Designing an antibody against a NatC auxiliary subunit

How does an antibody get a grip on a surface built mostly of beta strands, where greasy side chains, charged groups and polar backbone lie side by side? Covering a nonpolar patch releases water, but any polar group buried along with it needs a new partner. That is the problem posed by our target, N-alpha-acetyltransferase 38, a NatC auxiliary subunit from Schizosaccharomyces pombe. Nothing here is measured: structures and binding outcomes alike are computed.

Here is the target: MENGEILLTSWLNRSVHIEIFDERKFIGKFLCTDREGAAILSNTTEYNKGFSRALGLVVIPGKHIKSFSVRA

And here is the starting antibody Fv: VH: QVQLVQSGAEVKKPGASVKVSCKASGYTLRFDAIHWVRQAPGQGLEWVGWILPGSGITFYAQKFRGRVTMTRDTSISTAYMELSRLRSDDTAVYYCARQNLQIIAYSSAFDPWGRGTLVTVSS VL: QAVLTQPPSVSGAPGQRVTISCTGSSSDTGAGYDVHWYQQLPGTAPKLLIYENNKRPSGVPDRFSGSKSGTSASLAITGLQAEDEADYYCQSSDRGSDAIVFGGGTQLTVL

In silico complex, binder last:
């Protein structure tokens, strides 16, 4: 199976909001997921206890994801 | 320790293509980006693009779109950069460099770098 | 096309302190992206020197330090030594283009 063939086309290039179990939040552009459920984001900002940090490209393993929402 | 081992020097004529390899020693690259950066003689560093070997997704600097293709072979932990329609001003050392994308030890820095592959384009 | 501006050259005598500036814009360093620094000794690949503005990898002496404020970053080298003679590059990211950006490089000469 080729990477990217399992497309969540309604989510591609959309801004997404991901919260992980350590309570960090990530807002970025959804590029892809891998076959094991990791989310790959670009243009991503990390929010952690009132602080923010520009990350750019990031991989979030699916096992860490507490919530996932799509924004316009 | 991750090491990036690059293929040997290449001499090409204008109009040809070159494919440079970058092998990660003893490590799978699922959660990394491999960046390609070139340096013409006496010049600074110029970013070419990245590939995510885990997914195969690529992103190229605007200057190289249409001429560069980045691929990988996960079975041998190797990334490739192919540059086509070579010109004399493509003469440069081509480096691969790793970025760790995992949220635990995330960094936007490049570490390590390969030793570079000299590509010479001459008529 | 985002560009980080570095002085083309700096010099200092052994034992002195030198600084190398790296000036970006609101779309890169000013957008909160970290600045990283690389040392490139003659004939070698770049080597990570400072990451995330001010952190040193293992094996980098504490006479190398970095800082960032607003759109500008700085690399400082104290106790300058002959082996510090090299090219130094800053690197960040650009939000507008999603690209990696490098400074033009600074040639450090130890007199």
């Amino acid at each position: 199976m080729e990477n990217g063939e399992i497309l969540l086309t309604s989510w591609l290039n959309r801004s997404v909001h991901i919260e992980i179990f350590d309570e960090r939040k990530f807002i970025g552009k959804f590029l892809c997921t891998d076959r094991e459920g990791a989310a790959i984001l670009s243009n991503t900002t990390e929010y952690n206890k009132g602080f923010s940090r520009a990350l750019g490209l990031v991989v979030i393993p699916g096992k860490h994801i507490k919530s996932f929402s799509v924004r316009a | 320790q991750v090491q990036l081992v690059q293929s040997g020097a290449e001499v090409k004529k204008p109009g040809a293509s070159v494919k440079v390899s970058c092998k990660a020693s003893g490590y799978t690259l699922r959660f990394d980006a491999i960046h390609w950066v070139r340096q013409a003689p006496g010049q600074g560093l110029e970013w070419v693009g990245w590939i995510l070997p885990g997914s195969g997704i690529t992103f190229y600097a605007q200057k190289f779109r249409g001429r560069v293709t980045m691929t990988r072979d996960t079975s041998i932990s190797t990334a490739y950069m192919e540059l086509s329609r070579l010109r004399s001003d493509d003469t440069a050392v081509y480096y691969c460099a790793r970025q760790n994308l995992q949220i635990i030890a995330y960094s936007s820095a490049f570490d390590p770098w390969g030793r570079g592959t000299l590509v010479t384009v001459s008529s | 096309q985002a560009v980080l501006t570095q002085p083309p050259s700096v010099s200092g005598a052994p034992g002195q302190r030198v600084t190398i500036s790296c000036t970006g814009s609101s779309s890169d360093t000013g957008a909160g992206y970290d600045v990283h620094w690389y040392q490139q000794l003659p004939g070698t690949a770049p080597k990570l020197l400072i990451y995330e503005n001010n952190k040193r990898p293992s094996g980098v002496p504490d006479r190398f330090s970095g800082s960032k404020s607003g759109t500008s970053a700085s690399l400082a080298i104290t106790g300058l030594q002959a082996e510090d003679e090299a090219d130094y590059y800053c690197q960040s990211s650009d939000r507008g283009s999603d690209a990696i950006v490098f400074g033009g490089g600074t040639q450090l000469t130890v007199l």

Numbering runs sequentially along each chain, and heavy-chain and light-chain residues always belong to the binder. At the start, heavy-chain L101, I103 and Y106, all in CDR-H3, lie along the target from L55 to H64, while other loops supply further packing and salt bridges. This design is our first running best.

Trial 1 combines heavy-chain I103->M with light-chain R95->Y and D98->Y, and against the running best it likely loses on binding. The methionine keeps the isoleucine's packing partners, including target I20, F26 and I60, but its backbone hydrogen bond moves from target R24 to V59. The tyrosines reach target A54 and S42, and a salt bridge to target K29 goes. We cannot single out a culprit.

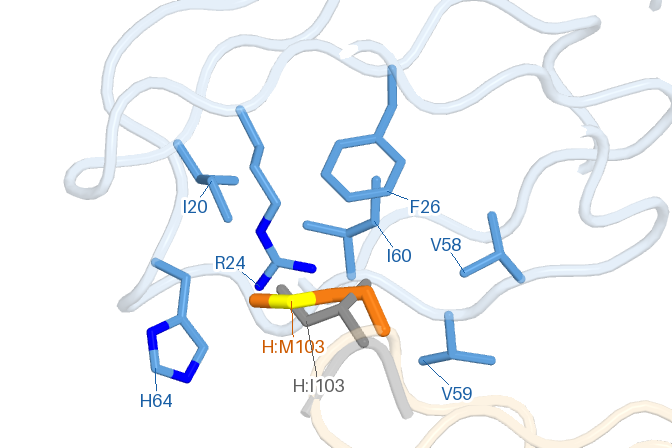
Heavy-chain I103->M near target I20, F26 and I60, with the old side chain gray, the new one orange and target residues blue. These views use one predicted model apiece and draw its polar contacts as dashes; the text goes by what most predictions agree on, which may be fewer bonds.

In trial 2, the sequence containing heavy-chain A33->K and light-chain Y33->W is predicted to bind far more loosely. The original alanine grazes target L57, and the tyrosine rests on target A54. Both replacements are larger, so crowding is plausible, but the variant cannot be placed reliably enough to tell.

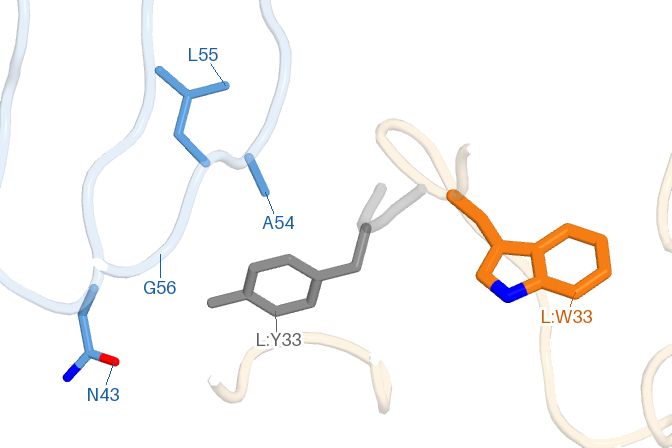
Light-chain Y33->W with target N43, A54, L55 and G56.

Trial 3 puts I104->H in the heavy chain: likely a binder on par with the running best. The isoleucine only brushes target R24, and the histidine finds no lasting partner, which suggests little is at stake in this swap. We keep the starting design.

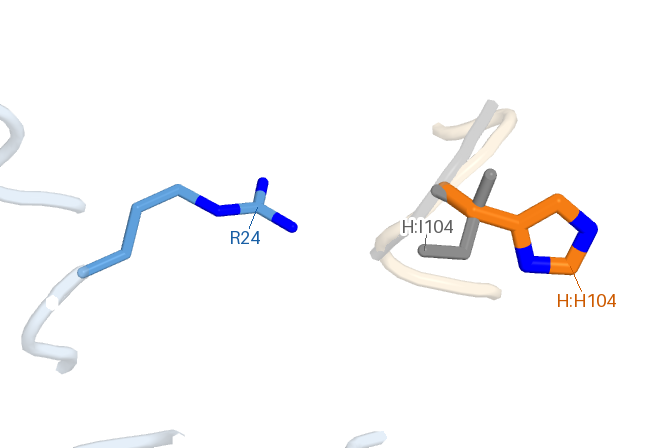
Heavy-chain I104->H beside target R24.

In trial 4, heavy-chain A33->L, S55->I and T58->P together decrease the predicted affinity. The leucine settles against target L57 and the isoleucine against target C32, D34 and I40, where the smaller originals hardly reach the surface. The proline, like the threonine, makes no stable contact. Elsewhere, heavy-chain Y106 loses its hydrogen bond to the target L57 backbone, so the added packing may come at the expense of the existing fit.

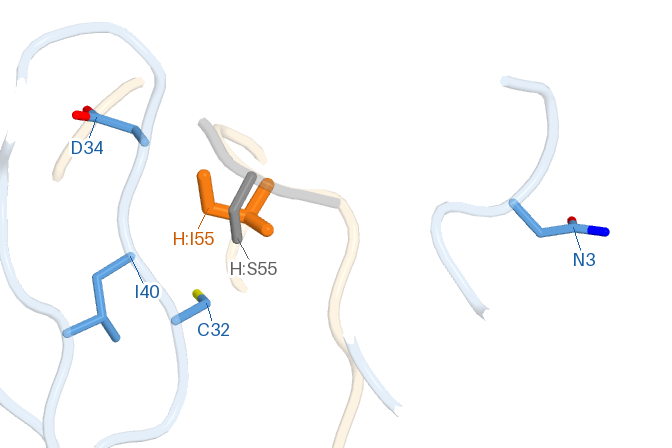
Heavy-chain S55->I near target C32, D34 and I40.

Trial 5 brings heavy-chain L52->V with light-chain A31->Y and D98->L, and the interaction is expected to be essentially unaffected. The shorter valine draws back from target I40, light-chain position 31 stays out of contact, and the new leucine trades the target K29 salt bridge for packing on target S42. These effects may be small or may cancel. None of the mutations is kept.

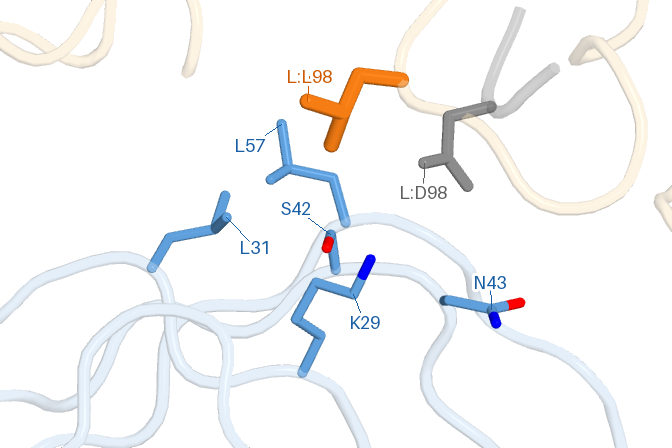
Light-chain D98->L near target K29, S42 and N43.

Trial 6 is light-chain S93->Y, which likely wins on binding against the running best. The serine has no consistent contact, whereas the tyrosine hydrogen-bonds to target N43 and lies against target A54 and G56. Such small residues plausibly leave room for a flat ring, while the hydroxyl finds a polar partner. Nearby, light-chain G32 gains a backbone hydrogen bond with target A54, though light-chain D98 loses its bridge to target K29. We carry this mutation forward.

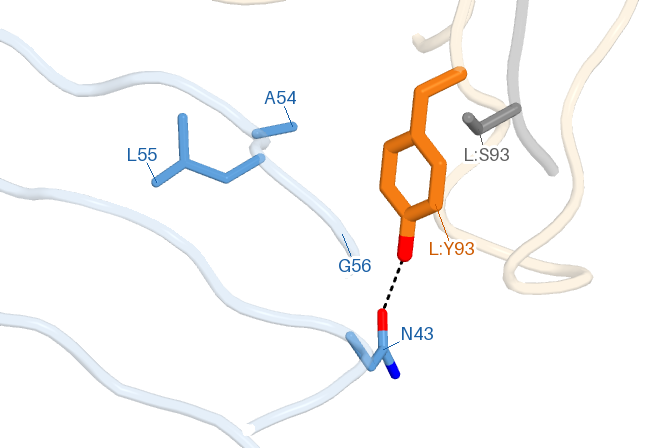
Light-chain S93->Y with target N43, A54, L55 and G56.

In trial 7, the sequence containing heavy-chain L101->Y is computed to bind far more loosely. The leucine nestles against target L57, V58 and V59 and pairs its backbone with that of V59. The variant has no trustworthy structure, so we can only infer that the larger ring does not fit there.

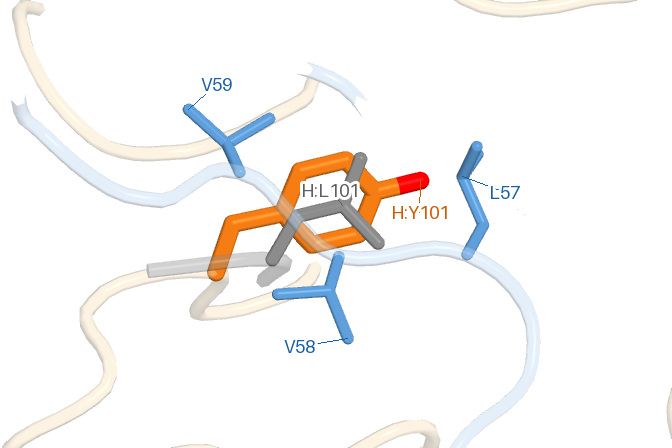
Heavy-chain L101->Y with target L57, V58 and V59.

Trial 8 puts D98->E in the light chain: likely a poorer binder than the running best. By now the aspartate sits against target N43 and hydrogen-bonds to its backbone. Glutamate, one carbon longer, forms a salt bridge with target K29 instead, and light-chain G32 loses its bond to target A54. An ion pair apparently does not repay those losses.

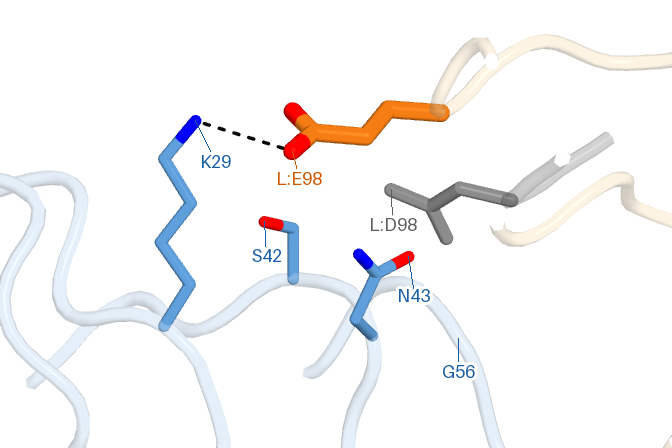
Light-chain D98->E near target K29, S42 and N43.

In trial 9, the heavy-chain Y106->V mutation sharply decreases the modelled affinity. The tyrosine hydrogen-bonds to the backbone of target L55 and L57 and packs against both, as well as V58. Valine holds on to target L57 alone. The whole antibody shifts, and heavy-chain R30 loses its salt bridges to target D34 and E36, suggesting that in this setting the tyrosine helps fix the orientation.

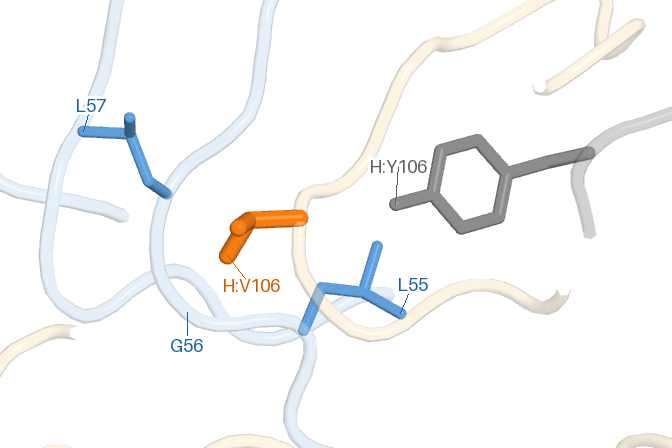
Heavy-chain Y106->V near target L55, G56 and L57, with the old binder laid onto the new pose.

Trial 10 joins heavy-chain I104->Y to light-chain R95->I and D98->E, and binding is expected to be disfavoured. The tyrosine turns a glancing contact with target H64 into a hydrogen bond. Light-chain I95 contacts target N43 and A54 but lacks the arginine's hydrogen bond to target T45, while the glutamate reaches both target K29 and N43. Meanwhile, heavy-chain I103 lets go of target R24 and F26, which may outweigh the gains.

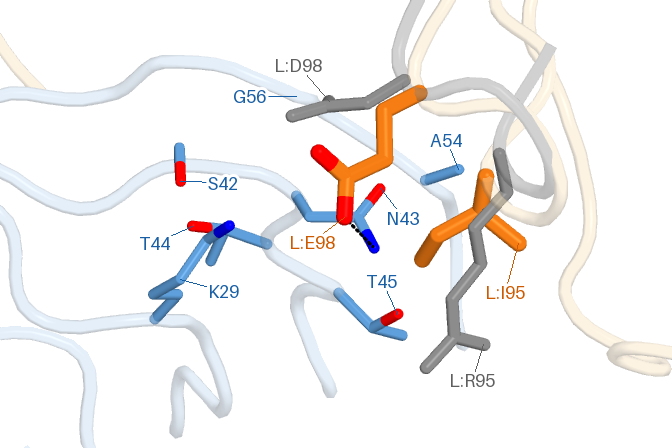
Light-chain R95->I and D98->E near target K29, N43, T45 and A54.

Trial 11 revisits heavy-chain Y106->V, now with light-chain G32->Q and R95->S, and likely ties with the running best on binding. The valine has no persistent contact, and the serine gives up the bond to target T45. However, the glutamine's backbone pairs with target S52 as well as A54, and light-chain A31 gains packing on target S52 and R53. The light chain may thus compensate for the missing tyrosine. The running best stands.

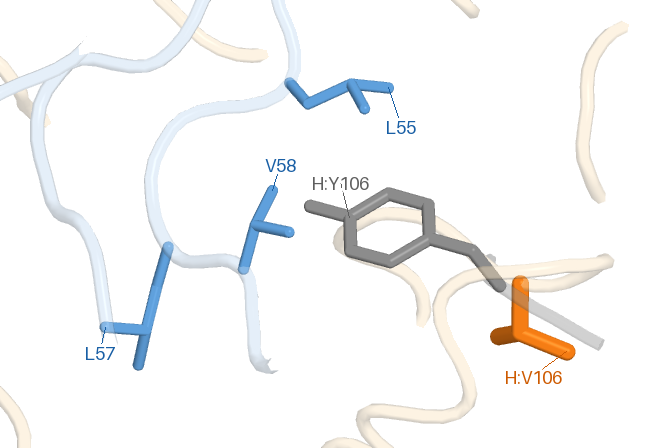
Heavy-chain Y106->V with target L55, L57 and V58.

In trial 12, the sequence containing heavy-chain I57->L and light-chain Y33->S is predicted to bind slightly more tightly. The leucine covers target L31 and C32 just as the isoleucine does. The serine largely gives up target A54, while light-chain Y93 gains contact with target L55. These contacts do not clearly explain the small gain, but both mutations go forward.

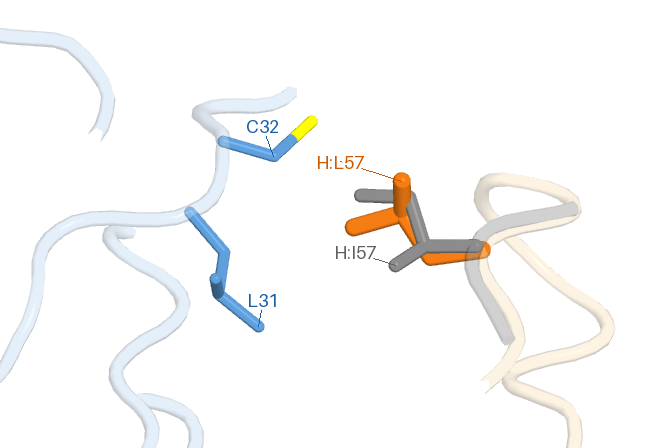
Heavy-chain I57->L beside target L31 and C32.

Trial 13 puts A109->R in the heavy chain: likely level with the running best as a binder. Neither side chain engages the target steadily. Heavy-chain F31 loses its packing on target V59 and P61 with no evident penalty, and we keep the alanine.

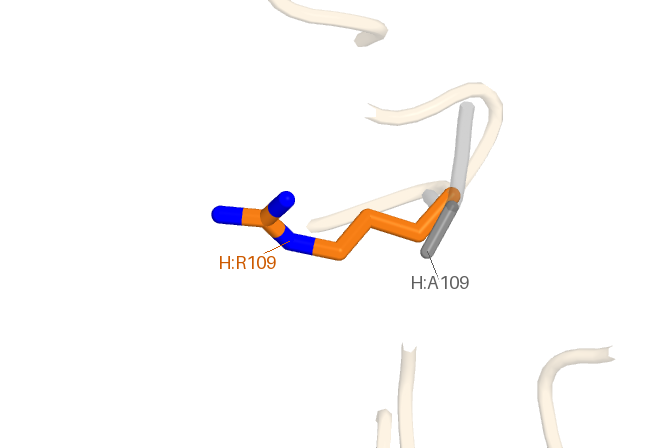
Heavy-chain A109->R, with no target residue close enough to be drawn.

In trial 14, heavy-chain F31->Y and S55->F, together with light-chain G32->R, increase the predicted affinity. The tyrosine keeps target V59, exchanges P61 for A38, and adds a hydrogen bond to target D34. Where the serine only skims target C32, the new phenylalanine spreads over target C32, D34 and I40. The arginine preserves the glycine's backbone bond to target A54. The two rings seem suited to this partly polar, partly greasy patch, although no mutation is tested alone. All three are carried forward.

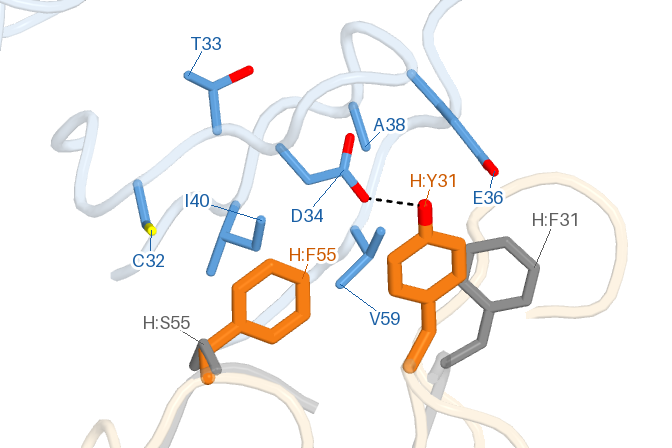
Heavy-chain F31->Y and S55->F near target C32, D34, A38, I40 and V59.

Trial 15 combines heavy-chain Q99->I and I104->M with light-chain D98->E, and binding is expected to stay about the same. Heavy-chain position 99 loses a faint contact with target L57, and the methionine leans on target H64 as its predecessor does. The glutamate stays against target N43 without the backbone hydrogen bond, a loss perhaps offset by a new bond from light-chain S33 to the target A54 backbone. We leave these mutations behind.

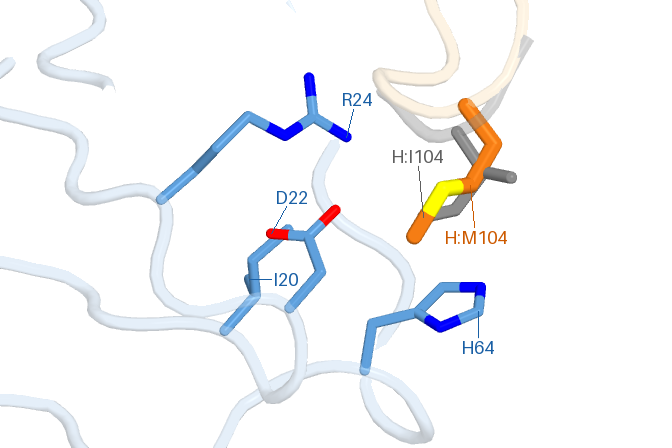
Heavy-chain I104->M near target I20, D22, R24 and H64.

The best design overall is therefore that of trial 14, predicted to bind far better than the start and with a confidently modelled interface. It carries heavy-chain F31->Y, S55->F and I57->L, and light-chain G32->R, Y33->S and S93->Y.

Here is its sequence: VH: QVQLVQSGAEVKKPGASVKVSCKASGYTLRYDAIHWVRQAPGQGLEWVGWILPGFGLTFYAQKFRGRVTMTRDTSISTAYMELSRLRSDDTAVYYCARQNLQIIAYSSAFDPWGRGTLVTVSS VL: QAVLTQPPSVSGAPGQRVTISCTGSSSDTGARSDVHWYQQLPGTAPKLLIYENNKRPSGVPDRFSGSKSGTSASLAITGLQAEDEADYYCQSYDRGSDAIVFGGGTQLTVL

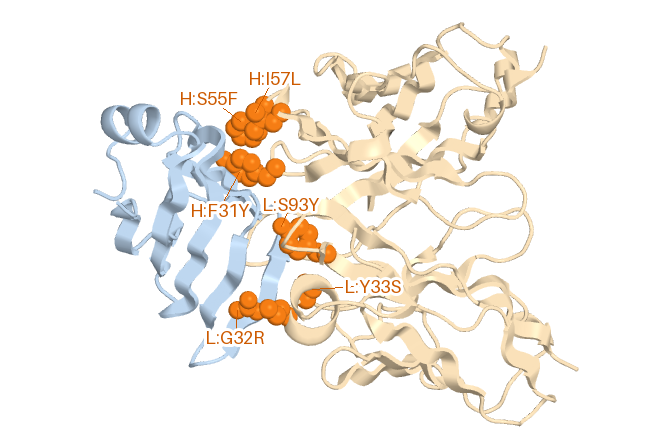
The whole final complex, with the target pale blue, the binder pale orange and side chains that differ from the start as orange spheres.

So what does this target want? At the centre, the predictions favour aliphatic side chains at heavy-chain 101 and 103, with their backbones paired to target V59, and a tyrosine at heavy-chain 106 bonding to the backbone of target L55 and L57. On one flank they favour tyrosine at light-chain 93, lying over target A54 to G56, the only gain traced to a single mutation. On the other they favour aromatic rings at heavy-chain 31 and 55 around target D34 and I40, with the caution that these come as part of a group. Complementary charges complete the modelled interface: heavy-chain R30 meets target D34, and light-chain D34 and E52 meet target R53.

The predictions argue against tyrosine at heavy-chain 101, and against pairing lysine at heavy-chain 33 with tryptophan at light-chain 33. Valine at heavy-chain 106 and glutamate at light-chain 98 each do harm alone and at best break even in company. More broadly, they favour new contacts that leave the central fit intact, since extra packing or an extra salt bridge does not by itself mean tighter predicted binding.